# Mutating an antibody against a Streptomyces winged helix-turn-helix protein

The target was a Streptomyces protein containing a winged helix-turn-helix domain, and the sequence used may cover only that domain. The binding site spanned several helices and neighboring loops, mixing hydrophobic patches with polar and charged groups.

Target sequence: MRSDGLMRLLGRTRASVLTQVARHRTQTTSDVANATGITLPSASYQLGVLRDGGLVASRRAGQYVQHSLTALGHRLLDADTGDAIGFRRDTEALV

Starting antibody variable domains: VH: QVQLVESGPGRVKPSQTLSLTCTVSGDSISRGLLVWNWIRQPAGKELEWIGRIFFNGITKYNPSLKSRVTISVDRSKNEFSLTLNSVTAADTAVYFCGRAFLGKGLVYWGQGTLVTVSS VL: AIQMTQSPSTLSASVGDRVTITCRASQDIDDLLAWYQQKPGKAPKLLIYDADSLASGVPTRFSGSGSGTEFTLTISSLQPDDFASYYCQQNFIPWTFGRGTKVEIK

Predicted complex (target, then binder):
């Protein structure tokens, strides 16, 4: 149920990327690419959109950039029962 | 009902600044996860993405236009705007505003407004 | 920027025909491709996103396929409302569009 709704909202690939970031405390772009089966440029792009949208935060940790969910990102993933009015309108517009 | 309407001058002289406004009704410009875009289409040519502004104010611009373009939001009027400096005849096009969810394709479009750059 | 090569540029067809339009990307874009329909004087209408996902309200005769660098839009049985121009768009920044395919009545 949750992953189906998320796929309709974000599309198949972006939903997979967001879910992968949620699985671990931190992940590199390469970790995300490998786990989701997409190219490194595609993973970097997806994470960039999620970051610009406020769902993912990125920080330098030594020589690597690591990605994690923001509070908003956690709320989106936990929103099986969600902010019904806003997300329902946007979901209907996308699907 | 979400509606987007472009407004602004139909003609701009070379070297001047093009300013357009997109007025949004039936939705809030501040609603989360929405992305507001400007796109243009010269007569008989493909669409060209100009840039976008996210609900949280983050902007992205086409690198080909980045030095000349600004996109901004007026939350109190429920509008977003395009400013393009130093225009030339190459900037003549139909300009569209559009709403996308988190950078996906554009489902909601304005009807478009023709801007002609000429003396 | 990623170039999109769309073919054919013009296609003549009759109602009921199966129509196929292709786009090739200058680099691997995974499934990050959309298809739009545009009629003269109108804004584009989104048909397909993520290469193969049908947008809300779009008739099922439209379908998309492909990944990587080669993508196809198919109209299984062309209807009178389908005579229009069609554009592909890749979703990396900056967005870039194909030059379009005009589908004309034969």
């Amino acid at each position: 149920m949750r992953s189906d709704g998320l796929m309709r909202l974000l599309g198949r690939t972006r939903a997979s990327v967001l879910t992968q970031v949620a699985r671990h405390r931190t992940q590199t772009t390469s970790d995300v690419a490998n786990a989701t089966g997409i190219t490194l440029p595609s993973a970097s792009y997806q994470l960039g959109v999620l970051r610009d949208g406020g769902l993912v935060a990125s920080r330098r940790a030594g020589q690597y950039v690591q990605h994690s969910l923001t509070a908003l990102g956690h709320r989106l993933l936990d929103a099986d029962t969600g902010d019904a009015i806003g997300f329902r309108r946007d979901t209907e517009a996308l699907v | 009902q979400v509606q987007l309407v472009e407004s602004g001058p139909g003609r701009v002289k070379p070297s001047q600044t093009l300013s357009l406004t997109c007025t949004v009704s039936g939705d809030s410009i501040s609603r989360g996860l929405l992305v507001w875009n400007w796109i243009r289409q010269p007569a008989g040519k493909e669409l060209e993405w100009i840039g976008r502004i996210f609900f949280n104010g983050i902007t992205k611009y086409n690198p080909s236009l980045k030095s000349r373009v600004t996109i901004s939001v007026d939350r109190s009027k429920n509008e977003f705007s395009l400013t393009l400096n130093s225009v030339t005849a190459a900037d003549t096009a139909v300009y569209f505003c559009g709403r996308a969810f988190l950078g996906k394709g554009l489902v909601y479009w304005g009807q478009g407004t023709l801007v002609t750059v000429s003396s | 920027a990623i170039q999109m090569t769309q073919s054919p540029s013009t296609l003549s067809a009759s109602v009921g025909d199966r129509v196929t339009i292709t786009c090739r990307a200058s680099q691997d874009i995974d499934d990050l491709l959309a298809w739009y329909q545009q009629k003269p004087g109108k804004a584009p209408k989104l048909l397909i996103y993520d290469a193969d996902s049908l947008a809300s309200g779009v008739p099922t005769r439209f379908s998309g396929s492909g990944s990587g660098t080669e993508f196809t839009l198919t109209i299984s049985s062309l209807q009178p409302d389908d005579f229009a121009s069609y554009y592909c768009q890749q979703n990396f920044i900056p967005w870039t569009f194909g030059r379009g395919t005009k589908v004309e009545i034969k």

All structures and effects on binding described here were predicted by computer, and none was measured in a laboratory.

Numbering runs sequentially along each chain rather than following an antibody scheme. Antibody residues are labeled heavy or light, and all others belong to the target. Each variant was compared with the template, the best design up to that point.

## Light Asp30Leu and Asp31Ser

In the binding loop CDR-L1, light Asp30 hydrogen-bonded to Thr39 and Ser42, while light Asp31 formed a salt bridge with Arg12 and a hydrogen bond with Thr13. Predicted affinity fell sharply when both were replaced, and the template was kept. The antibody could no longer be placed reliably on the target, suggesting that this polar patch needed at least one of the carboxylates.

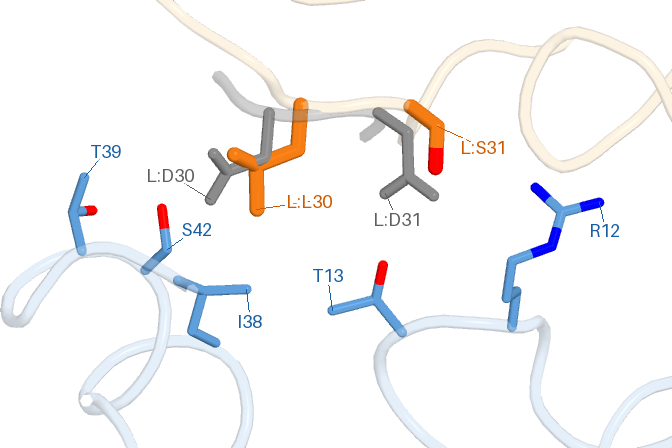
Light Asp30Leu and Asp31Ser, with old side chains in gray, new ones in orange, and target Arg12, Thr13, Thr39 and Ser42 in blue. Here and below, any dashes link polar atoms that lie close in one sampled model; the text goes by what most predictions agree on, which may be fewer bonds.

## Heavy Gly32Thr and light Asn91Tyr

Heavy Gly32 in CDR-H1 had no stable contact, and light Asn91 in CDR-L3 hydrogen-bonded to Tyr45 through its backbone. Computed binding stayed about level, so neither mutation was adopted. Heavy Thr32 reached Leu72, while light Tyr91 rested against Tyr45 without the hydrogen bond. The gains and the loss may have canceled.

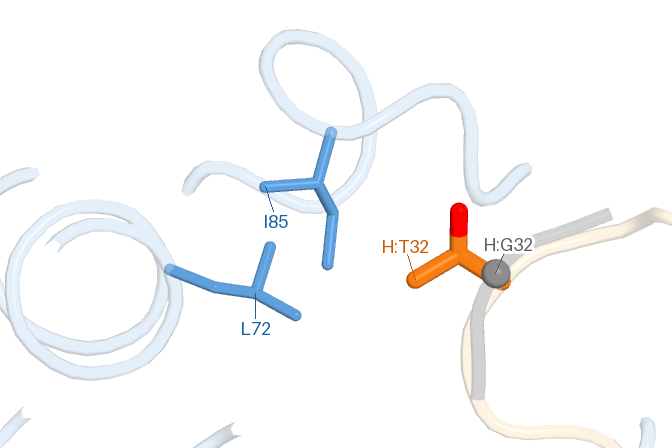
Heavy Gly32Thr with target Leu72 and Ile85.

## Heavy Asp27Ser and Phe54Leu

Heavy Asp27 in CDR-H1 sat near the similarly charged Asp90, and heavy Phe54 in CDR-H2 covered target Asp52 and Gly53. The predicted effect was negative, leaving the template unchanged. Heavy Ser27 removed the charge conflict and salt bridges appeared elsewhere, but heavy Leu54 no longer reached Gly53, and light Asp31 lost its bond to Thr13. Leucine may have covered the helix less well than a flat ring.

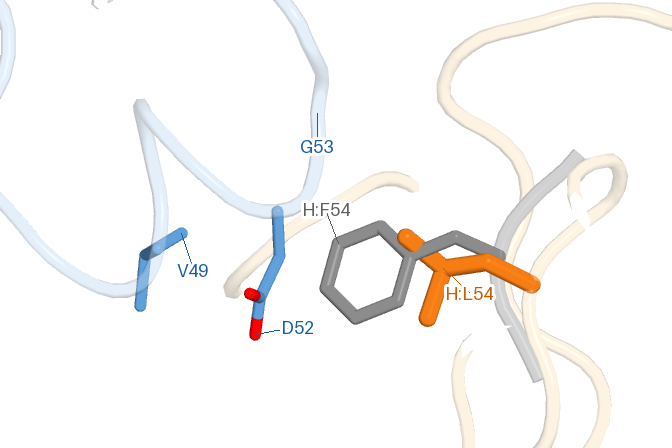
Heavy Phe54Leu with target Val49, Asp52 and Gly53.

## Heavy Phe55Tyr

Heavy Phe55, also in CDR-H2, lay against Gly53. With tyrosine in its place, predicted affinity rose, and the variant became the template. The ring kept its contact and gained a hydrogen bond to the Gly53 backbone. Glycine leaves its backbone accessible, which probably suited the added hydroxyl. Farther away, heavy Lys104 picked up Val95 and heavy Val107 met Leu94.

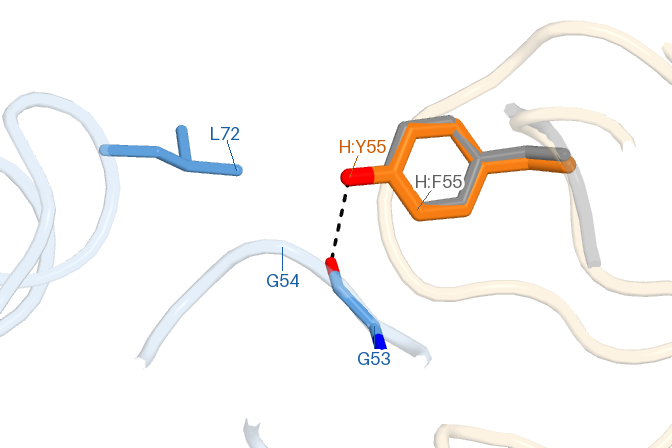
Heavy Phe55Tyr with target Gly53, Gly54 and Leu72.

## Light Asp28Thr, Tyr49Trp and Ser53Gln

Light Asp28 in CDR-L1 grazed Thr39, light Tyr49 in the framework contacted Val95, and light Ser53 in CDR-L2 brushed Arg12. The mutations were expected to make little difference to affinity and were dropped. Light Trp49 spread across Arg8, Gly11 and Val95, but light Thr28 had no lasting partner, light Gln53 remained peripheral, and light Phe92 lost Pro41. Extra contact at this edge apparently offered little net benefit.

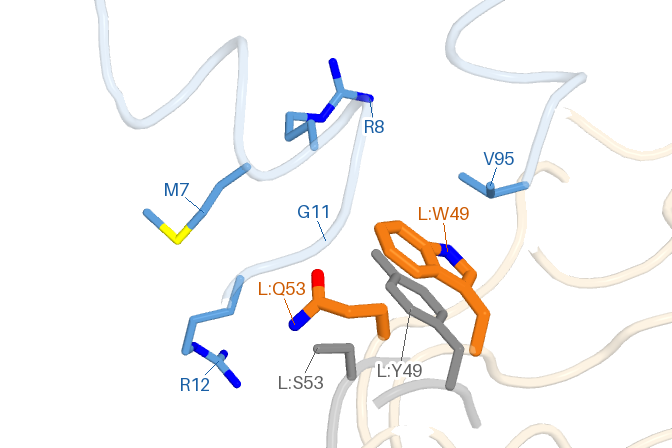
Light Tyr49Trp and Ser53Gln with target Arg8, Gly11, Arg12 and Val95.

## Heavy Gly103Asp and light Ile93Gly

Heavy Gly103 in CDR-H3 made only faint contact with Arg14 and Tyr45, and light Ile93 in CDR-L3 skimmed Tyr45. Computed binding went up, and both mutations entered the template.

Heavy Asp103 formed a salt bridge with Arg14, hydrogen-bonded to Tyr45 and leaned on Val49, while light Gly93 remained marginal. A carboxylate able to engage both a positive charge and a hydroxyl was the likelier cause, although the mutations were not tested separately and other contacts also rearranged.

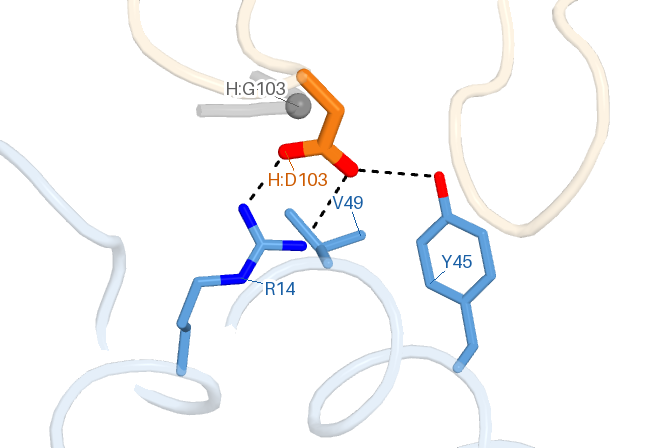
Heavy Gly103Asp with target Arg14, Tyr45 and Val49.

## Heavy Lys104Phe

Heavy Lys104 in CDR-H3 hydrogen-bonded to the Leu10 backbone and touched Leu10 and Val95, but also brought a positive charge close to Arg14. The predicted effect of phenylalanine was strongly negative, so the lysine stayed. No dependable binding arrangement emerged. Any relief from repulsion was probably outweighed by putting a rigid, nonpolar ring among groups seeking hydrogen bonds.

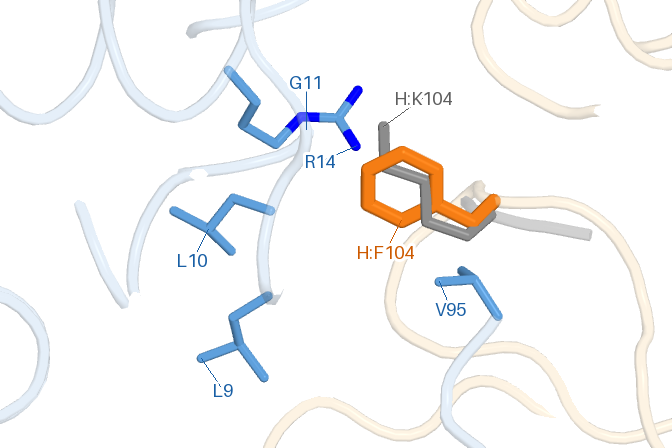
Heavy Lys104Phe with target Leu9, Leu10, Arg14 and Val95.

## Light Asp50Ser and Ser56Leu

In CDR-L2, light Asp50 lay just within reach of Leu10 and Gly11, and light Ser56 shared a backbone-to-backbone hydrogen bond with Val95. This pair was expected to reduce affinity and was set aside. Light Ser50 only grazed Gly11, light Leu56 had no stable contact, and the antibody shifted on the target. New hydrogen bonds from CDR-H3 apparently did not compensate for the disturbance.

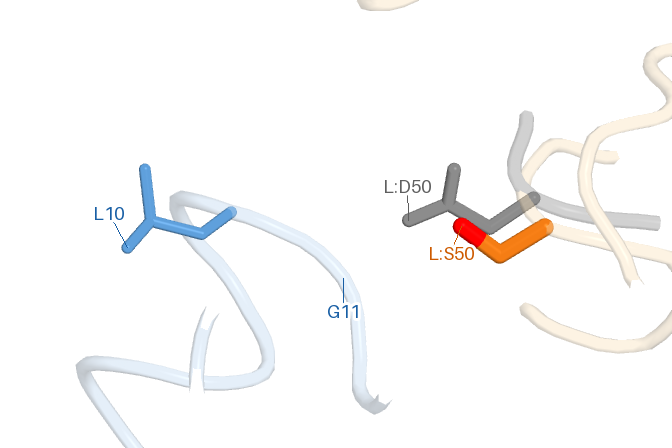
Light Asp50Ser with target Leu10 and Gly11.

## Heavy Lys104Asn and light Phe92Asn

Heavy Lys104 still held the Leu10 backbone near Arg14, while light Phe92 in CDR-L3 rested on Ser42. Predicted affinity rose with the two asparagines, and both were carried forward.

Heavy Asn104 hydrogen-bonded to the Leu9 backbone and to Arg14 itself, so a like-charged neighbor became a partner. Light Asn92 kept the Ser42 contact and added a hydrogen bond to it. Small neutral amides can both donate and accept hydrogen bonds, which plausibly helped at either position.

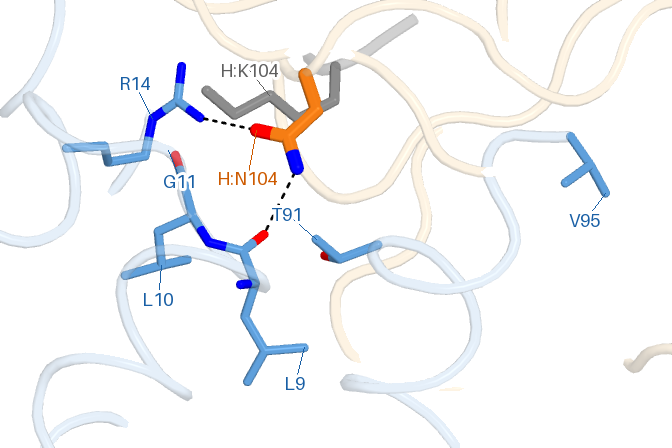
Heavy Lys104Asn with target Leu9, Leu10 and Arg14.

## Heavy Leu33Arg and Phe54Trp

Heavy Leu33 in CDR-H1 nestled among Leu55, Leu76 and Phe87, and heavy Phe54 lay over target Asp52 and Gly53. Computed binding went down steeply, and the template stood.

Heavy Arg33 moved to Leu72 and Leu94 as the antibody changed position. Heavy Trp54 kept the old ring's partners, but heavy Tyr55 and heavy Asn56 lost their hydrogen bonds to the target backbone. A charge at a hydrophobic patch, an oversized ring, or both could have been responsible.

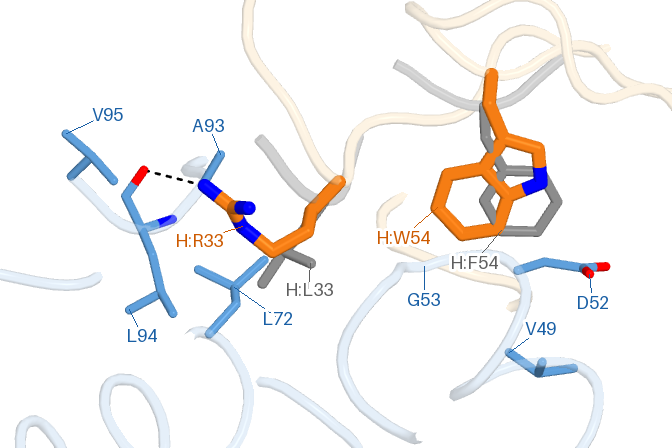
Heavy Leu33Arg and Phe54Trp with target Asp52, Gly53, Leu72 and Leu94.

## Heavy Asp103Ser with light Asp52Gly and Asn92Gln

Heavy Asp103 engaged Arg14, Tyr45 and Val49, light Asp52 in CDR-L2 paired with Arg12, and light Asn92 hydrogen-bonded to Ser42. Together the mutations had a negative predicted effect and were discarded. Light Gln92 bonded to both Thr39 and Ser42, but heavy Ser103 scarcely reached Arg14 and light Gly52 had no regular partner. Losing the salt bridges to the target's arginines was the likely cost, along with light-chain contacts to Tyr45 and Gln46.

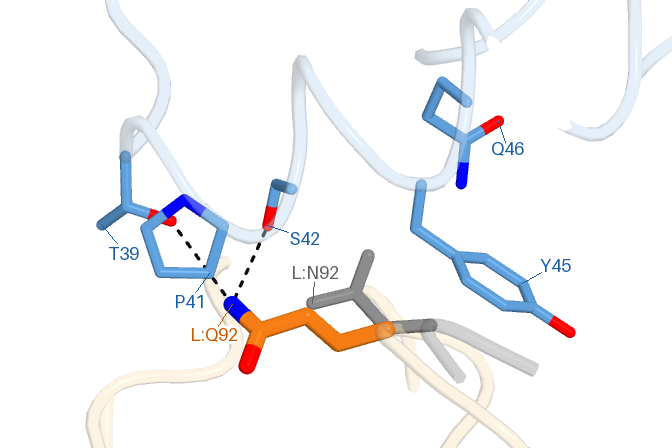
Light Asn92Gln with target Thr39, Pro41 and Ser42.

## Heavy Leu34Tyr and light Asp31Phe

Heavy Leu34 in CDR-H1 had no consistent contact, whereas light Asp31 held Arg12 and Thr13. Predicted affinity hardly moved, and the template was retained. Heavy Tyr34 brushed Arg89, and light Phe31 lay against Arg12. Neighbors seemed to cover for the missing carboxylate: light Asp50 formed a salt bridge with Arg12, and light Asp30 traded its hydrogen bond with Ser42 for one with Thr13.

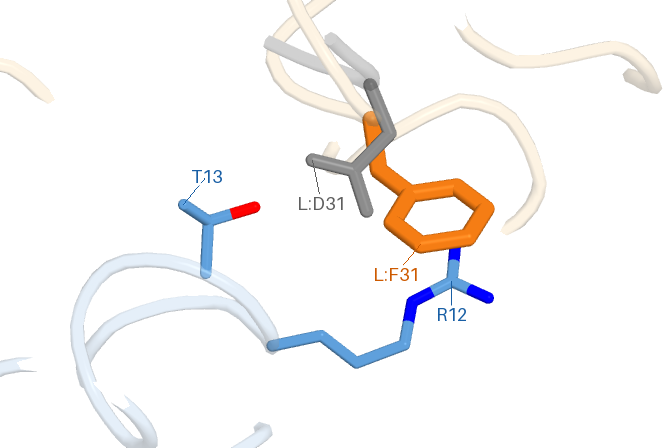
Light Asp31Phe with target Arg12 and Thr13.

## Heavy Phe101Leu with light Asp30Glu and Tyr49Val

Heavy Phe101 in CDR-H3 contacted Leu9, Leu10 and Phe87. Light Asp30 touched Ile38 and hydrogen-bonded to Ser42, while light Tyr49 by now had no stable partner. The combination was expected to enhance affinity and became the template.

Heavy Leu101 fitted against Leu9, Phe87 and Glu92, and light Val49 stayed clear of the target. Light Glu30 kept the aspartate's contacts and added hydrogen bonds to the side chain and backbone of Thr39. Its longer reach offered a plausible explanation, though no mutation was isolated.

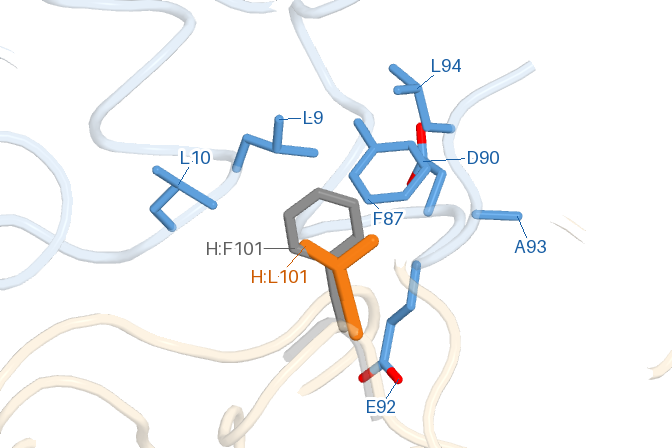
Heavy Phe101Leu with target Leu9, Leu10, Phe87 and Glu92.

## Heavy Phe54Thr with light Asp52Glu and Ser56Leu

Heavy Phe54 covered target Asp52 and Gly53, light Asp52 paired with Arg12, and light Ser56 no longer made regular contact. Predicted affinity fell a long way, so none of the mutations was kept.

Light Glu52 preserved the salt bridge and light Leu56 met Ala93, but heavy Thr54 only skimmed target Asp52. Heavy Asn56 lost its hydrogen bond there, and light Asp50 lost contacts with Gly11 and Arg12. Removing the ring may have left CDR-H2 poorly supported, although the light mutations could also have contributed.

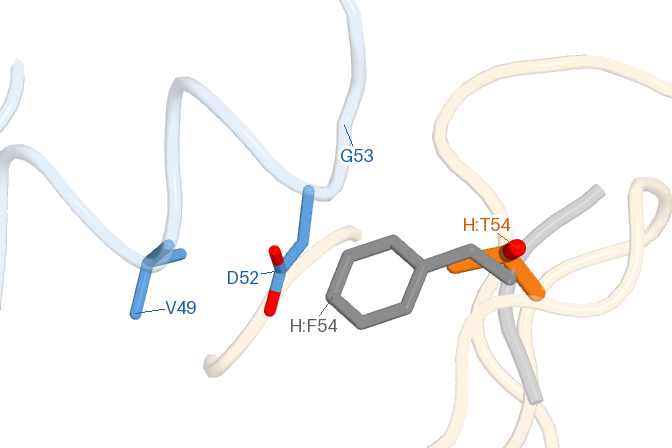
Heavy Phe54Thr with target Val49, Asp52 and Gly53.

## Heavy Leu33Ile and Asn104Asp with light Ser56Gln

Heavy Leu33 touched Leu55 and Leu76, heavy Asn104 bonded to Arg14 and the Leu9 backbone, and light Ser56 was unengaged. Computed binding went down, leaving the template in place.

Heavy Ile33 exchanged Leu76 for Phe87, and light Gln56 gained contacts from Thr91 to Ala93. Heavy Asp104 paired with Arg89 instead of Arg14, while heavy Asp103 lost its own salt bridge to Arg14. Adjacent negative charges may have reorganized the loop's interactions at that arginine's expense.

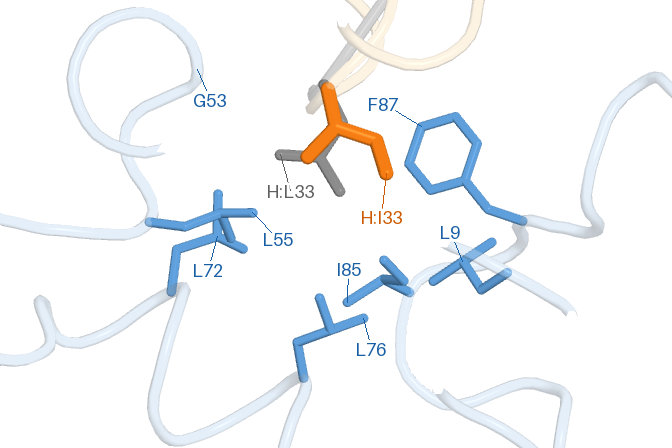
Heavy Leu33Ile with target Leu55, Leu76 and Phe87.

## Heavy Gly32Ser and Arg99Lys with light Pro94Thr

Heavy Gly32 lacked a stable partner, heavy Arg99 in CDR-H3 grazed Glu92, and light Pro94 in CDR-L3 brushed Tyr45. The predicted effect was negative, and the variant was dropped. Heavy Ser32 reached Phe87, heavy Lys99 and light Thr94 stayed marginal, and light Leu32 lost Gln46. These contacts did not clearly explain the result, though replacing glycine or proline can alter a loop's shape.

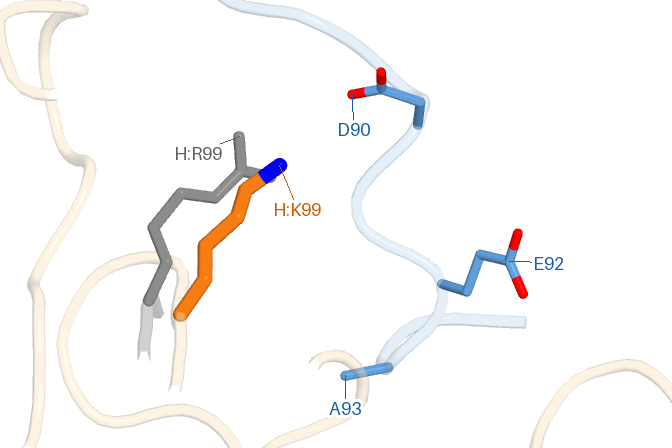
Heavy Arg99Lys with target Asp90, Glu92 and Ala93.

## Heavy Arg31Gln, Leu34Asn and Leu101Asn

Heavy Arg31 and heavy Leu34 in CDR-H1 made no lasting contacts, while heavy Leu101 sat against Leu9, Phe87 and Glu92. These mutations were expected to reduce affinity greatly and were not adopted. The complex could not be modeled with confidence. Placing a polar amide against hydrophobic Leu9 and Phe87 was a likely problem, though the CDR-H1 changes may have mattered too.

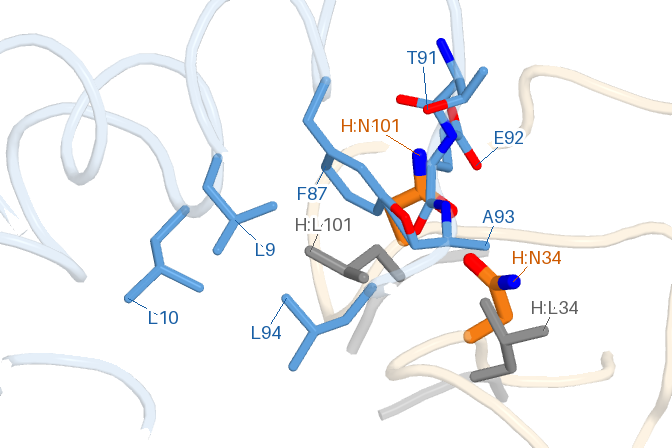
Heavy Leu101Asn and Leu34Asn, overlaid on the template's binding position, with target Leu9, Leu10, Phe87 and Glu92.

## The resulting antibody

The best design overall combined heavy Phe55Tyr, Phe101Leu, Gly103Asp and Lys104Asn with light Asp30Glu, Tyr49Val, Phe92Asn and Ile93Gly. Its computed binding was far better than that of the starting antibody, and its interface was predicted with confidence.

Final sequences: VH: QVQLVESGPGRVKPSQTLSLTCTVSGDSISRGLLVWNWIRQPAGKELEWIGRIFYNGITKYNPSLKSRVTISVDRSKNEFSLTLNSVTAADTAVYFCGRALLDNGLVYWGQGTLVTVSS VL: AIQMTQSPSTLSASVGDRVTITCRASQDIEDLLAWYQQKPGKAPKLLIVDADSLASGVPTRFSGSGSGTEFTLTISSLQPDDFASYYCQQNNGPWTFGRGTKVEIK

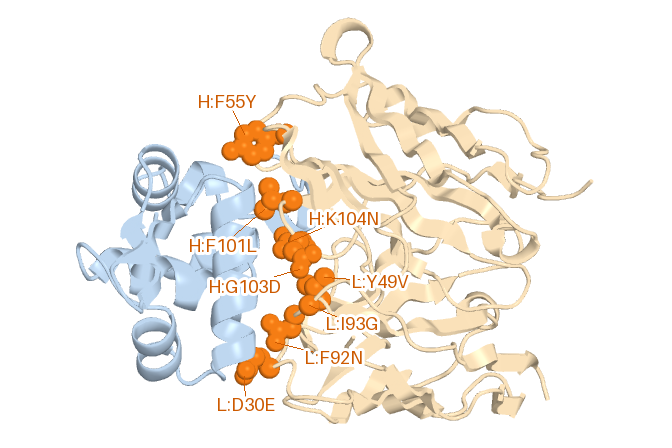
The whole final complex, with the target in pale blue, the antibody in pale orange and the mutated side chains as orange spheres.

## What this target wants from a binder

Around Arg14 and Tyr45, the predictions favor a short acid at heavy 103 beside a small neutral amide at heavy 104. For the polar patch around Thr39 and Ser42, they favor a carboxylate at light 30 and a hydrogen-bonding side chain at light 92, which were glutamate and asparagine in the best design. Acids at light 31 and light 52 complemented Arg12, though the former seemed replaceable when neighbors took over.

The favored hydrophobic contacts come from leucine at heavy 33, against Leu55 and Leu76, and leucine or phenylalanine at heavy 101, against Leu9 and Phe87. Over target Asp52 and Gly53, the predictions favor phenylalanine at heavy 54 and tyrosine at heavy 55, supported by a hydrogen bond from heavy Asn56 and a salt bridge from heavy Lys60. That tyrosine gave the only predicted gain traced to a single mutation.

The predictions argue directly against phenylalanine at heavy 104. Less certainly, because the mutations came in groups, they also disfavor an acid there, a charge at heavy 33, a polar residue at heavy 101, resizing heavy Phe54, or removing several interface acids at once. Added contacts at the edges did not appear to make up for disturbing these positions.